# Fitting an antibody to the PB1 domain of rice IAA9

A lone arginine, set in a helix, is the only positively charged residue in a site otherwise lined with aspartates and hydrophobic patches. The site lies on the PB1 domain of the auxin-responsive protein IAA9 from Oryza sativa subsp. japonica, and the binder is an antibody Fv. All structures and binding outcomes here are computed, and none is measured.

Target sequence: ANYVKVKKEGDAIGRKVDLALHSSYDELAATLARMFPTNDHQGEKKMANDDHGDAAGPVVTYEDGDGDWMLVGDVPWDDFARSVKRLKILG

Starting antibody: VH: EVQLQQSGPELVKPGASVKISCKASGYTSTSYSMNWMKQSPEKSLEWIGEIYPGDGETTDNQKFKAKATLTVDKSSSTAYMQLKSLTSEDSAVYYCARISLYYWGQGTSVTVSS VL: DIVLTQSPASLAVSLGQRATISCRASESLRLFTVYLLQWYQQKPGQPPKVLIYAASLLRSGVPARFSGSGSGTDFSLNIHPVEEDDIAMYFCQQIRKSPTTFGGGTKLEIK

The predicted pose of the binder on its target:
């Protein structure tokens, strides 16, 4: 297991993702979409990795092994998965 | 500062093998992969694969799985790529790179000549 | 594998003018609100140097005359104003899916 805390800005409760169960950005995006559904207020799906049209998603950042906050997507998946300590979803 | 120093040029005959080294200095974290790329005149850059020095695990491009073997020596901070059964198609400059491909070695020219 | 198609293959631009290099991906490079496309500069006899990540974010130490734009499958690198130091090959790269792949390159010359 490789649990990473995930906190969405504005939510009172953080969650955990077991990155050992993920092998790609696609799988992470699907997990985050399930954990943070976008129909909570406006009926729109904003967490999904959507390659159709211009649907906006959140800004997703992570704390790396050096304690720096980085943009999810700044490195290939394998580097990300080995360096991430926790995730923060903004907006 | 992070530096990646590669071994020198290789001139080899078809069917032979070569082993290219890439020594890392200035950054000792074992959590970052070492990546290998091929650049030939007929083709753009191609990613061969990556290896993690901490556990020796690799992720290979299937295209190069039978051609290249990636290894590391943690004690010397050196990664290796062995290319086998060389043909003229393997003549290229090979690069190592790490940390989101931000740091690159100087390149190793391999020339396969009969 | 994701195919990246660069155009043009070769470009000659007068000093001080704008150079625009295109990169088209065979599928979307989107992850959340970012696009996992990088741009590289490679001068003769040297390894590639990353200029831009996440399609539009400039790496530290890269001059502001370089900029990236685009979304989905269509991306551009802009150099304005073009300087003599910019004579090089330019490559795009996607890191959205394994294996990571590169465009075929664009040679920039000063006319």
């Amino acid at each position: 297991a490789n649990y990473v805390k995930v906190k969405k800005e504005g939510d009172a409760i953080g969650r955990k993702v077991d990155l050992a169960l993920h092998s790609s950005y696609d799988e992470l995006a699907a997990t985050l979409a399930r954990m943070f559904p976008t129909n909570d207020h406006q009926g729109e799906k904003k967490m999904a990795n959507d390659d159709h049209g211009d649907a906006a998603g959140p800004v997703v950042t992570y704390e790396d092994g050096d304690g720096d906050w980085m943009l999810v997507g700044d490195v290939p998946w394998d580097d990300f998965a080995r360096s991430v300590k926790r995730l923060k979803i903004l907006g | 500062e992070v530096q990646l120093q590669q071994s020198g040029p290789e001139l080899v005959k078809p069917g032979a093998s070569v082993k290219i080294s890439c020594k890392a200095s200035g950054y000792t974290s074992t959590s970052y992969s070492m990546n290998w790329m091929k650049q030939s005149p007929e083709k753009s850059l191609e990613w061969i694969g990556e290896i993690y020095p901490g556990d020796g695990e690799t992720t290979d491009n299937q295209k190069f799985k039978a051609k290249a073997t990636l290894t590391v020596d943690k004690s010397s901070s050196t990664a290796y790529m062995q290319l086998k059964s060389l043909t003229s198609e393997d003549s290229a400059v090979y690069y190592c790179a790490r940390i989101s491909l931000y740091y690159w070695g100087q390149g190793t020219s391999v020339t396969v000549s009969s | 594998d994701i195919v990246l198609t660069q155009s043009p293959a070769s470009l000659a631009v007068s000093l001080g003018q704008r150079a625009t290099i295109s990169c088209r991906a065979s599928e979307s490079l989107r992850l959340f609100t970012v696009y996992l496309l990088q741009w590289y500069q490679q001068k003769p006899g040297q390894p590639p140097k990353v200029l831009i990540y996440a399609a539009s974010l400039l790496r530290s130490g890269v001059p502001a005359r370089f900029s990236g734009s685009g979304s989905g499958t269509d991306f551009s690198l802009n150099i304005h104003p073009v300087e003599e130091d910019d004579i090089a090959m330019y490559f795009c790269q996607q890191i959205r899916k394994s294996p990571t792949t590169f465009g075929g390159g664009t040679k920039l010359e000063i006319k």

Antibody residues are marked heavy or light and numbered sequentially along each chain; unmarked residues belong to the target. Each variant is made from, and compared with, the best design so far, called the incumbent.

## 1. Light position 31

Light L31->F alters a CDR-L1 leucine resting against Y25 and V72. The variant ranks far lower. No reliable complex is predicted, so there are no contacts to explain why.

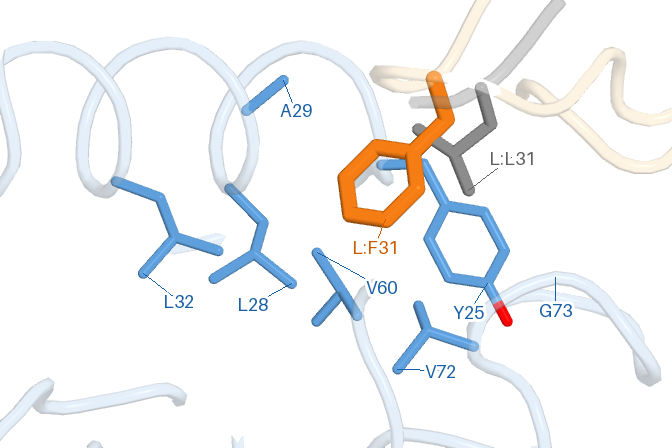
Light L31->F near Y25, A29 and V72, with the old side chain gray, the new one orange and target residues blue. In every panel, a dashed line is a polar contact in that particular model; a bond that most other predictions lack is treated as absent in the text.

## 2. Light position 33

Light T33->S removes a methyl group from a residue that lies against G57 and P58 and hydrogen-bonds to the P58 backbone. Predicted binding is improved, and this becomes the incumbent. Serine keeps the bond and adds a backbone-to-backbone one with P58. The smaller side chain probably lets the two loops approach more closely.

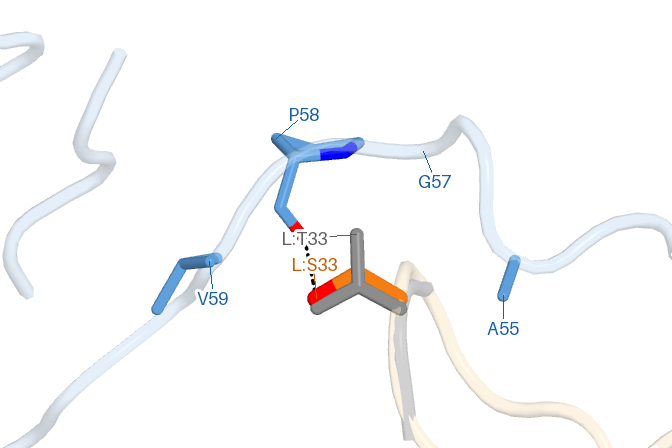
Light T33->S beside G57 and P58.

## 3. Both chains

The mutations are heavy Y52->F / heavy E57->K / heavy L101->R / light L36->F. Heavy Y52 hydrogen-bonds to D78 and D79 and contacts R82, with which heavy E57 pairs. Heavy L101 has no stable partner, and light L36 touches Y25 and G73.

The variant ranks higher, and all four mutations carry forward. Heavy R101, in CDR-H3, forms salt bridges with D64, D66 and D68. Heavy F52 and light F36 still pack against R82 and Y25 respectively, while heavy K57 only grazes R82. Placing a positive charge among aspartates is a plausible source of the gain, although it is not tested alone.

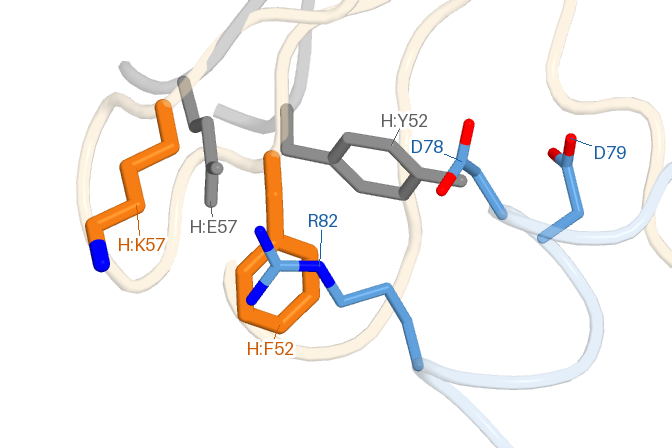
Heavy Y52->F / heavy E57->K near D78, D79 and R82.

## 4. Heavy positions 52 and 101

Heavy F52->Y / heavy R101->L restores the starting residues where phenylalanine contacts R82 and arginine meets the aspartate cluster. The predicted effect is negative. Tyrosine still lies against R82, but leucine finds no partner, which points to the lost salt bridges as the likelier cause.

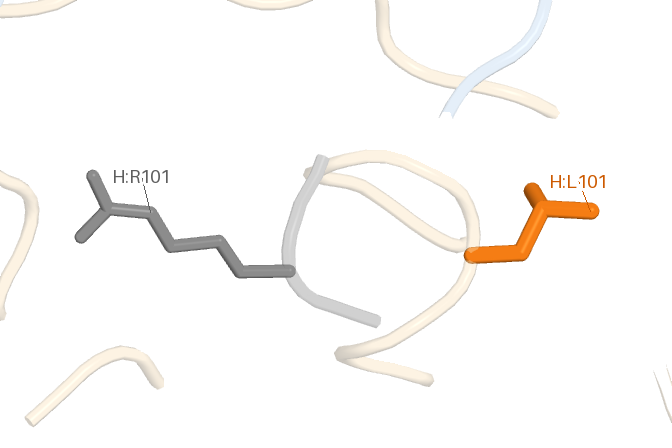
Heavy R101->L, with the old binder overlaid on the new pose and no target residue near enough to draw.

## 5. Heavy positions 32 and 101

Heavy Y32->P / heavy R101->Y replaces a CDR-H1 tyrosine that hydrogen-bonds to D66 and touches S83, along with the salt-bridging arginine. This variant is predicted to bind more weakly. Proline just brushes D79, and the new tyrosine rests on P76. Both positions abandon the aspartate cluster, so either could be responsible.

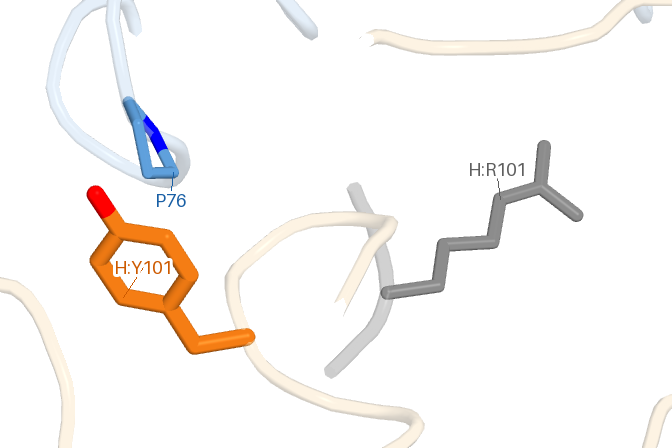
Heavy R101->Y near P76, with the old binder overlaid on the new pose.

## 6. CDR-H1 and CDR-L1

Next comes heavy S31->E / heavy S33->N / light R30->M / light Y35->F. The serines make glancing contact near R82, light R30 touches D51, and light Y35 skims it. Predicted binding is unchanged, and the incumbent stays. Heavy N33 bonds to the D78 backbone and light M30 contacts A56, but heavy T59 loses D78. Small gains and losses may cancel.

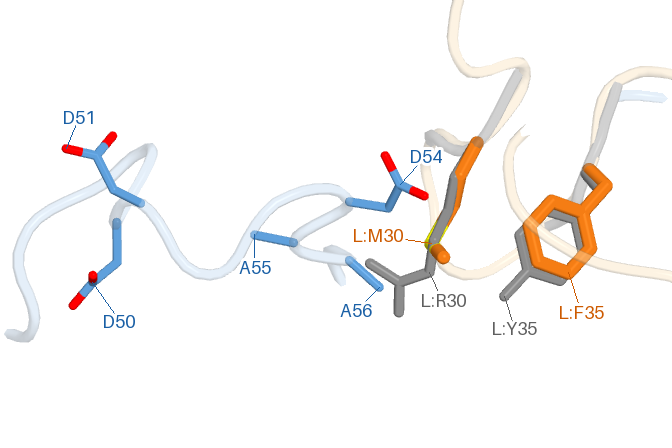
Light R30->M / light Y35->F near D51 and A56.

## 7. CDR-H1, CDR-L1 and CDR-L2

Heavy Y32->E / heavy S33->P / light F36->Y / light L57->M changes the residues bonded to D66, grazing D79, lying on Y25 and G73, and grazing L71, respectively. Predicted binding is greatly reduced, and no dependable pose emerges. Glutamate might be repelled by D66, and proline might distort CDR-H1, but the cause cannot be assigned.

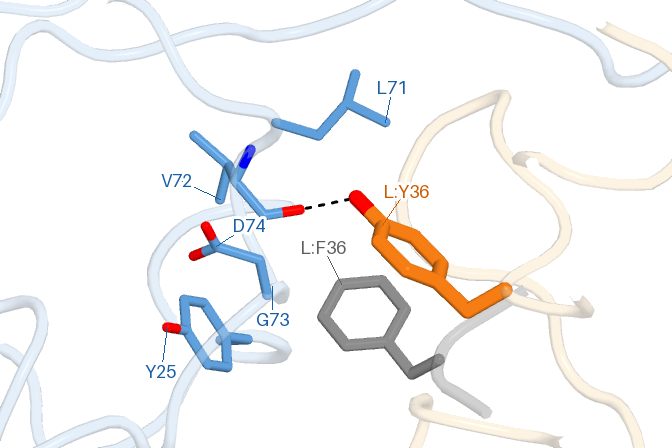
Light F36->Y near Y25, V72 and G73.

## 8. Light position 57

Light L57->N makes a CDR-L2 residue polar where it only just reaches L71. The variant ranks level with the incumbent and is not kept. Asparagine makes equally faint contact, suggesting that this position contributes little.

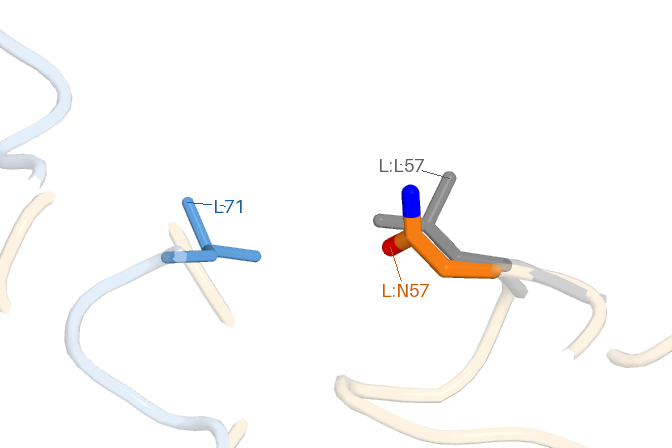
Light L57->N beside L71.

## 9. CDR-H3, CDR-L1 and CDR-L3

In heavy R98->M / heavy Y102->R / light L31->A / light R96->Y, the outgoing residues respectively skim D66, bond to the D74 backbone, pack against Y25 and A29, and pair with D26. The variant ranks lower.

Heavy R102 gains a salt bridge to D74, and light Y96 hydrogen-bonds to Y25 and D26. However, light A31 misses A29, and the pose shifts, breaking the bonds from heavy N35 to D79 and heavy T59 to D78. The new contacts apparently fail to repay these losses.

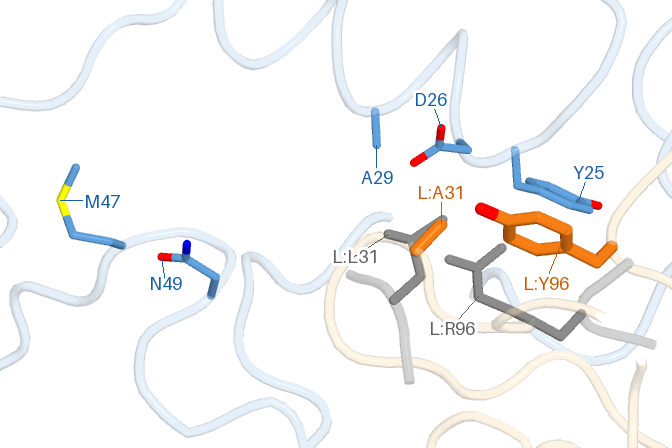
Light L31->A / light R96->Y near Y25, D26 and A29.

## 10. Heavy position 100

Heavy S100->R lengthens a CDR-H3 residue that hardly reaches V75 and D79. The predicted effect is neutral, so serine stays. Arginine forms salt bridges with D64 and D74 and hydrogen bonds with Y62 and S83, while neighboring heavy R101 loses its packing against D68. The cost of stripping water from charged groups may offset the gains.

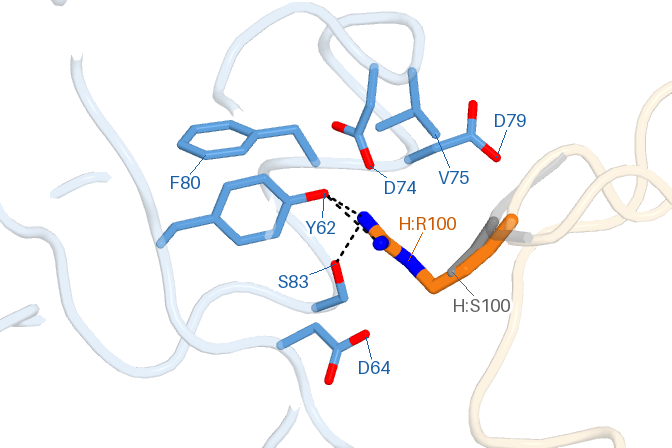
Heavy S100->R near Y62, D64, D74 and S83.

## 11. Heavy position 32 and light position 53

Heavy Y32->Q / light Y53->M removes the ring that meets D66 and S83, plus a framework ring at the fringe of L71. The predicted effect is strongly negative. Neither replacement holds a contact, and heavy N35 loses D79. Heavy Y32 had the larger role, making its loss the more likely cause.

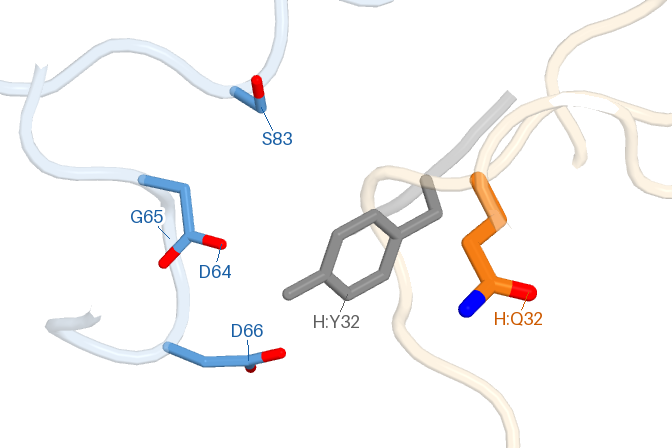
Heavy Y32->Q near D66 and S83.

## 12. Heavy position 99 and light position 35

Heavy I99->L / light Y35->N changes a CDR-H3 residue lying on V75 and P76, and a tyrosine skimming D51. The variant is predicted to bind more tightly and becomes the incumbent.

Leucine retains only P76, and asparagine has no lasting contact. The gains appear elsewhere: heavy E50 pairs with R82 and eases away from the like charge of D79, light Q38 bonds to the D74 backbone, and light K97 pairs with D26. The mutations may let the whole interface settle better, though their shares are unknown.

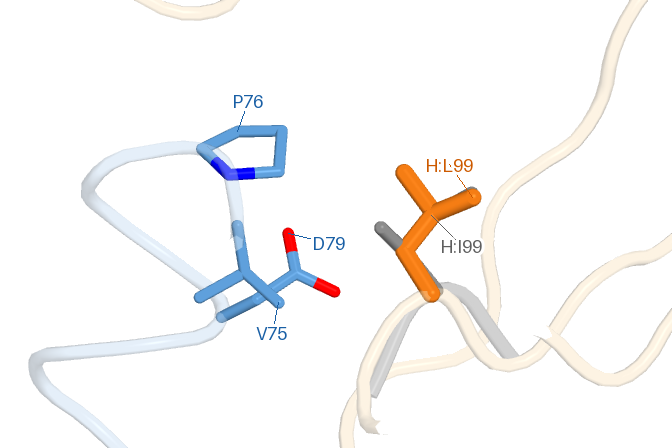
Heavy I99->L near V75, P76 and D79.

## 13. Heavy position 32 and light position 95

Heavy Y32->F / light I95->V removes the hydroxyl bonded to D66 and shortens a CDR-L3 residue spanning D74, V75 and P76. The ranking holds about steady, and the incumbent remains. Phenylalanine lies against D64, G65, D66 and S83, while valine keeps V75 and P76. At heavy position 32, the ring seems to matter more than its hydroxyl.

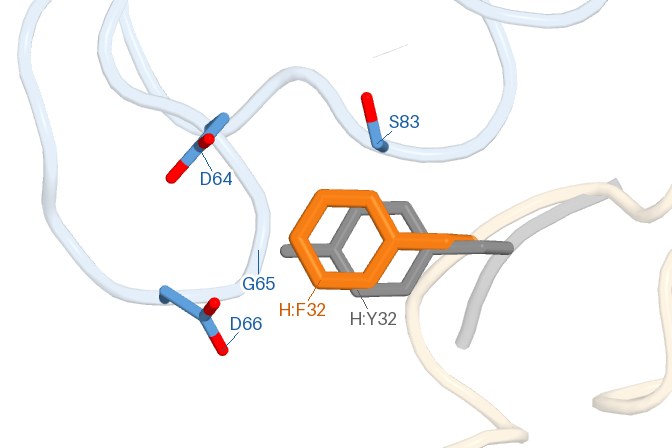
Heavy Y32->F near D64, G65, D66 and S83.

## 14. Heavy position 57 and light position 32

Heavy K57->G / light F32->L trims a lysine grazing R82 and a ring nestled among Y25, L28, A29, V60 and V72. Predicted binding is essentially unchanged, and neither mutation is kept. The new leucine touches only A29. Fresh packing from light L31 on D26 and light Y53 on L71 may compensate.

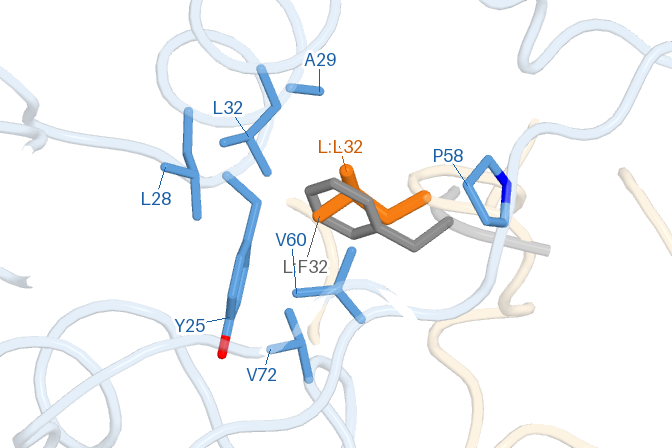
Light F32->L near Y25, L28, A29, V60 and V72.

## 15. Light position 31

Light L31->W enlarges the residue against Y25 and A29. It ranks alongside the incumbent without displacing it. Tryptophan bonds to the Y25 backbone and extends to L28, V60 and V72, while light F32 shifts toward L32, M47 and A48. One ring seemingly takes over the other's job. Size alone therefore cannot explain variant 1.

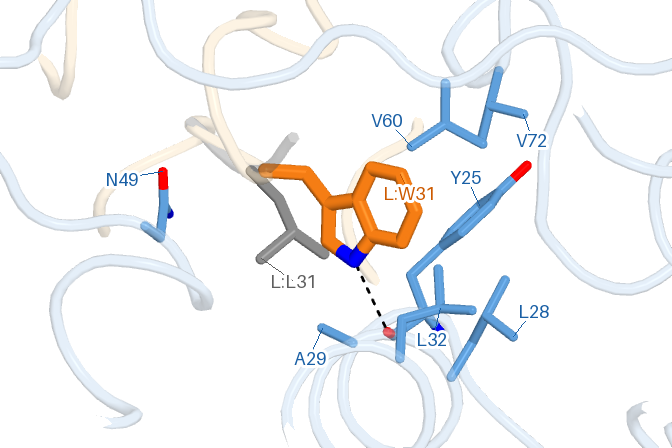
Light L31->W near Y25, L28, A29, V60 and V72.

## 16. Both chains

Heavy F52->H / heavy R101->L / light L31->S / light I95->G alters the contacts with R82, the aspartate cluster, Y25 and A29, and the D74 to P76 loop, respectively. The variant is predicted to bind much more weakly.

The pose moves. Histidine, serine and glycine hydrogen-bond to R82, D26 and W77 in turn, but leucine again has no partner. These bonds probably cannot replace the lost salt bridges and hydrophobic packing.

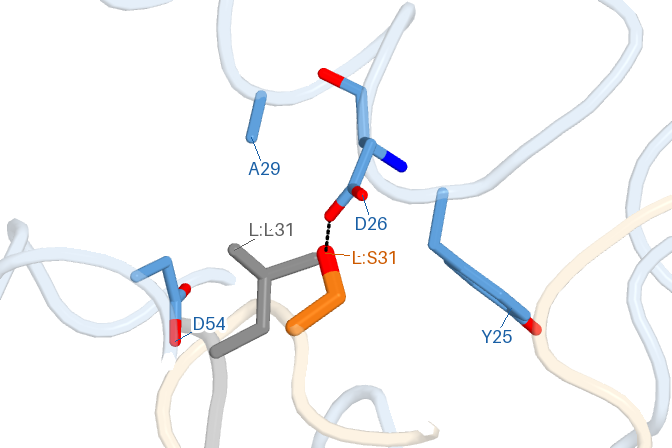
Light L31->S near Y25, D26 and A29.

## 17. Both chains

The mutations are heavy N35->D / heavy E50->L / heavy Y102->R / light L31->Y. Heavy N35 bonds to D79, heavy E50 pairs with R82, heavy Y102 bonds to the D74 backbone, and light L31 contacts Y25 and A29.

Predicted binding falls sharply. Heavy D35 faces the like charge of D79, heavy L50 packs on D78 and D79 without the salt bridge, heavy R102 scarcely reaches D74, and light Y31 moves to D26. Repulsion and lost contacts may both contribute.

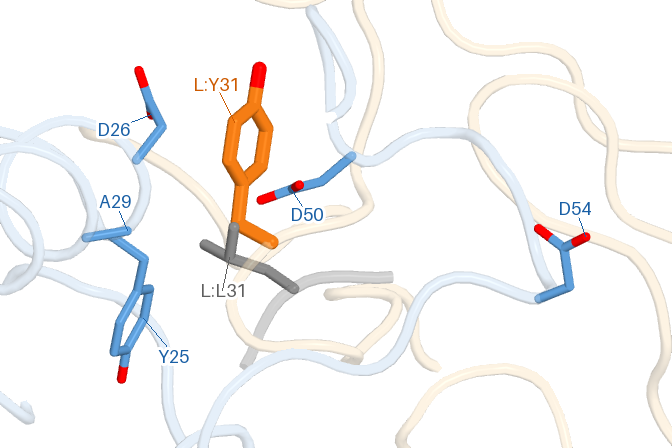
Light L31->Y near Y25, D26 and A29.

## What the predictions favor

The best design is variant 12, which ranks far higher than the start and has a confidently predicted interface. It carries heavy Y52->F / heavy E57->K / heavy I99->L / heavy L101->R / light T33->S / light Y35->N / light L36->F.

Final antibody: VH: EVQLQQSGPELVKPGASVKISCKASGYTSTSYSMNWMKQSPEKSLEWIGEIFPGDGKTTDNQKFKAKATLTVDKSSSTAYMQLKSLTSEDSAVYYCARLSRYYWGQGTSVTVSS VL: DIVLTQSPASLAVSLGQRATISCRASESLRLFSVNFLQWYQQKPGQPPKVLIYAASLLRSGVPARFSGSGSGTDFSLNIHPVEEDDIAMYFCQQIRKSPTTFGGGTKLEIK

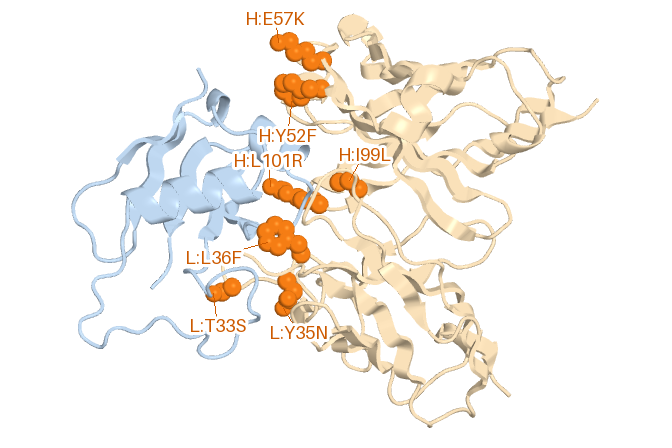
The final complex, with the target pale blue, the binder pale orange and side chains that differ from the start as orange spheres.

On the heavy chain, the predictions favor arginine at 101 for D64, D66 and D68, and an aromatic ring at 32 against D66 and S83. Every variant lacking either ranks lower, though always with other mutations present. In the best model, heavy N35 and T59 offer neutral hydrogen bonds to D79 and D78, while heavy E50, F52 and D55 surround R82.

On the light chain, they favor serine over threonine at 33, beside the G57 and P58 loop, and hydrophobic residues at 31, 32 and 36 around Y25. Light I95 covers V75 and P76, and light R96 and K97 pair with D26.

The predictions argue against acidic residues at heavy 32 or 35, which face aspartates, and against phenylalanine at light 31, where only tryptophan matches leucine among the replacements tried. They also caution against adding contacts for their own sake, since the extra salt bridges from heavy R100 bring no predicted gain.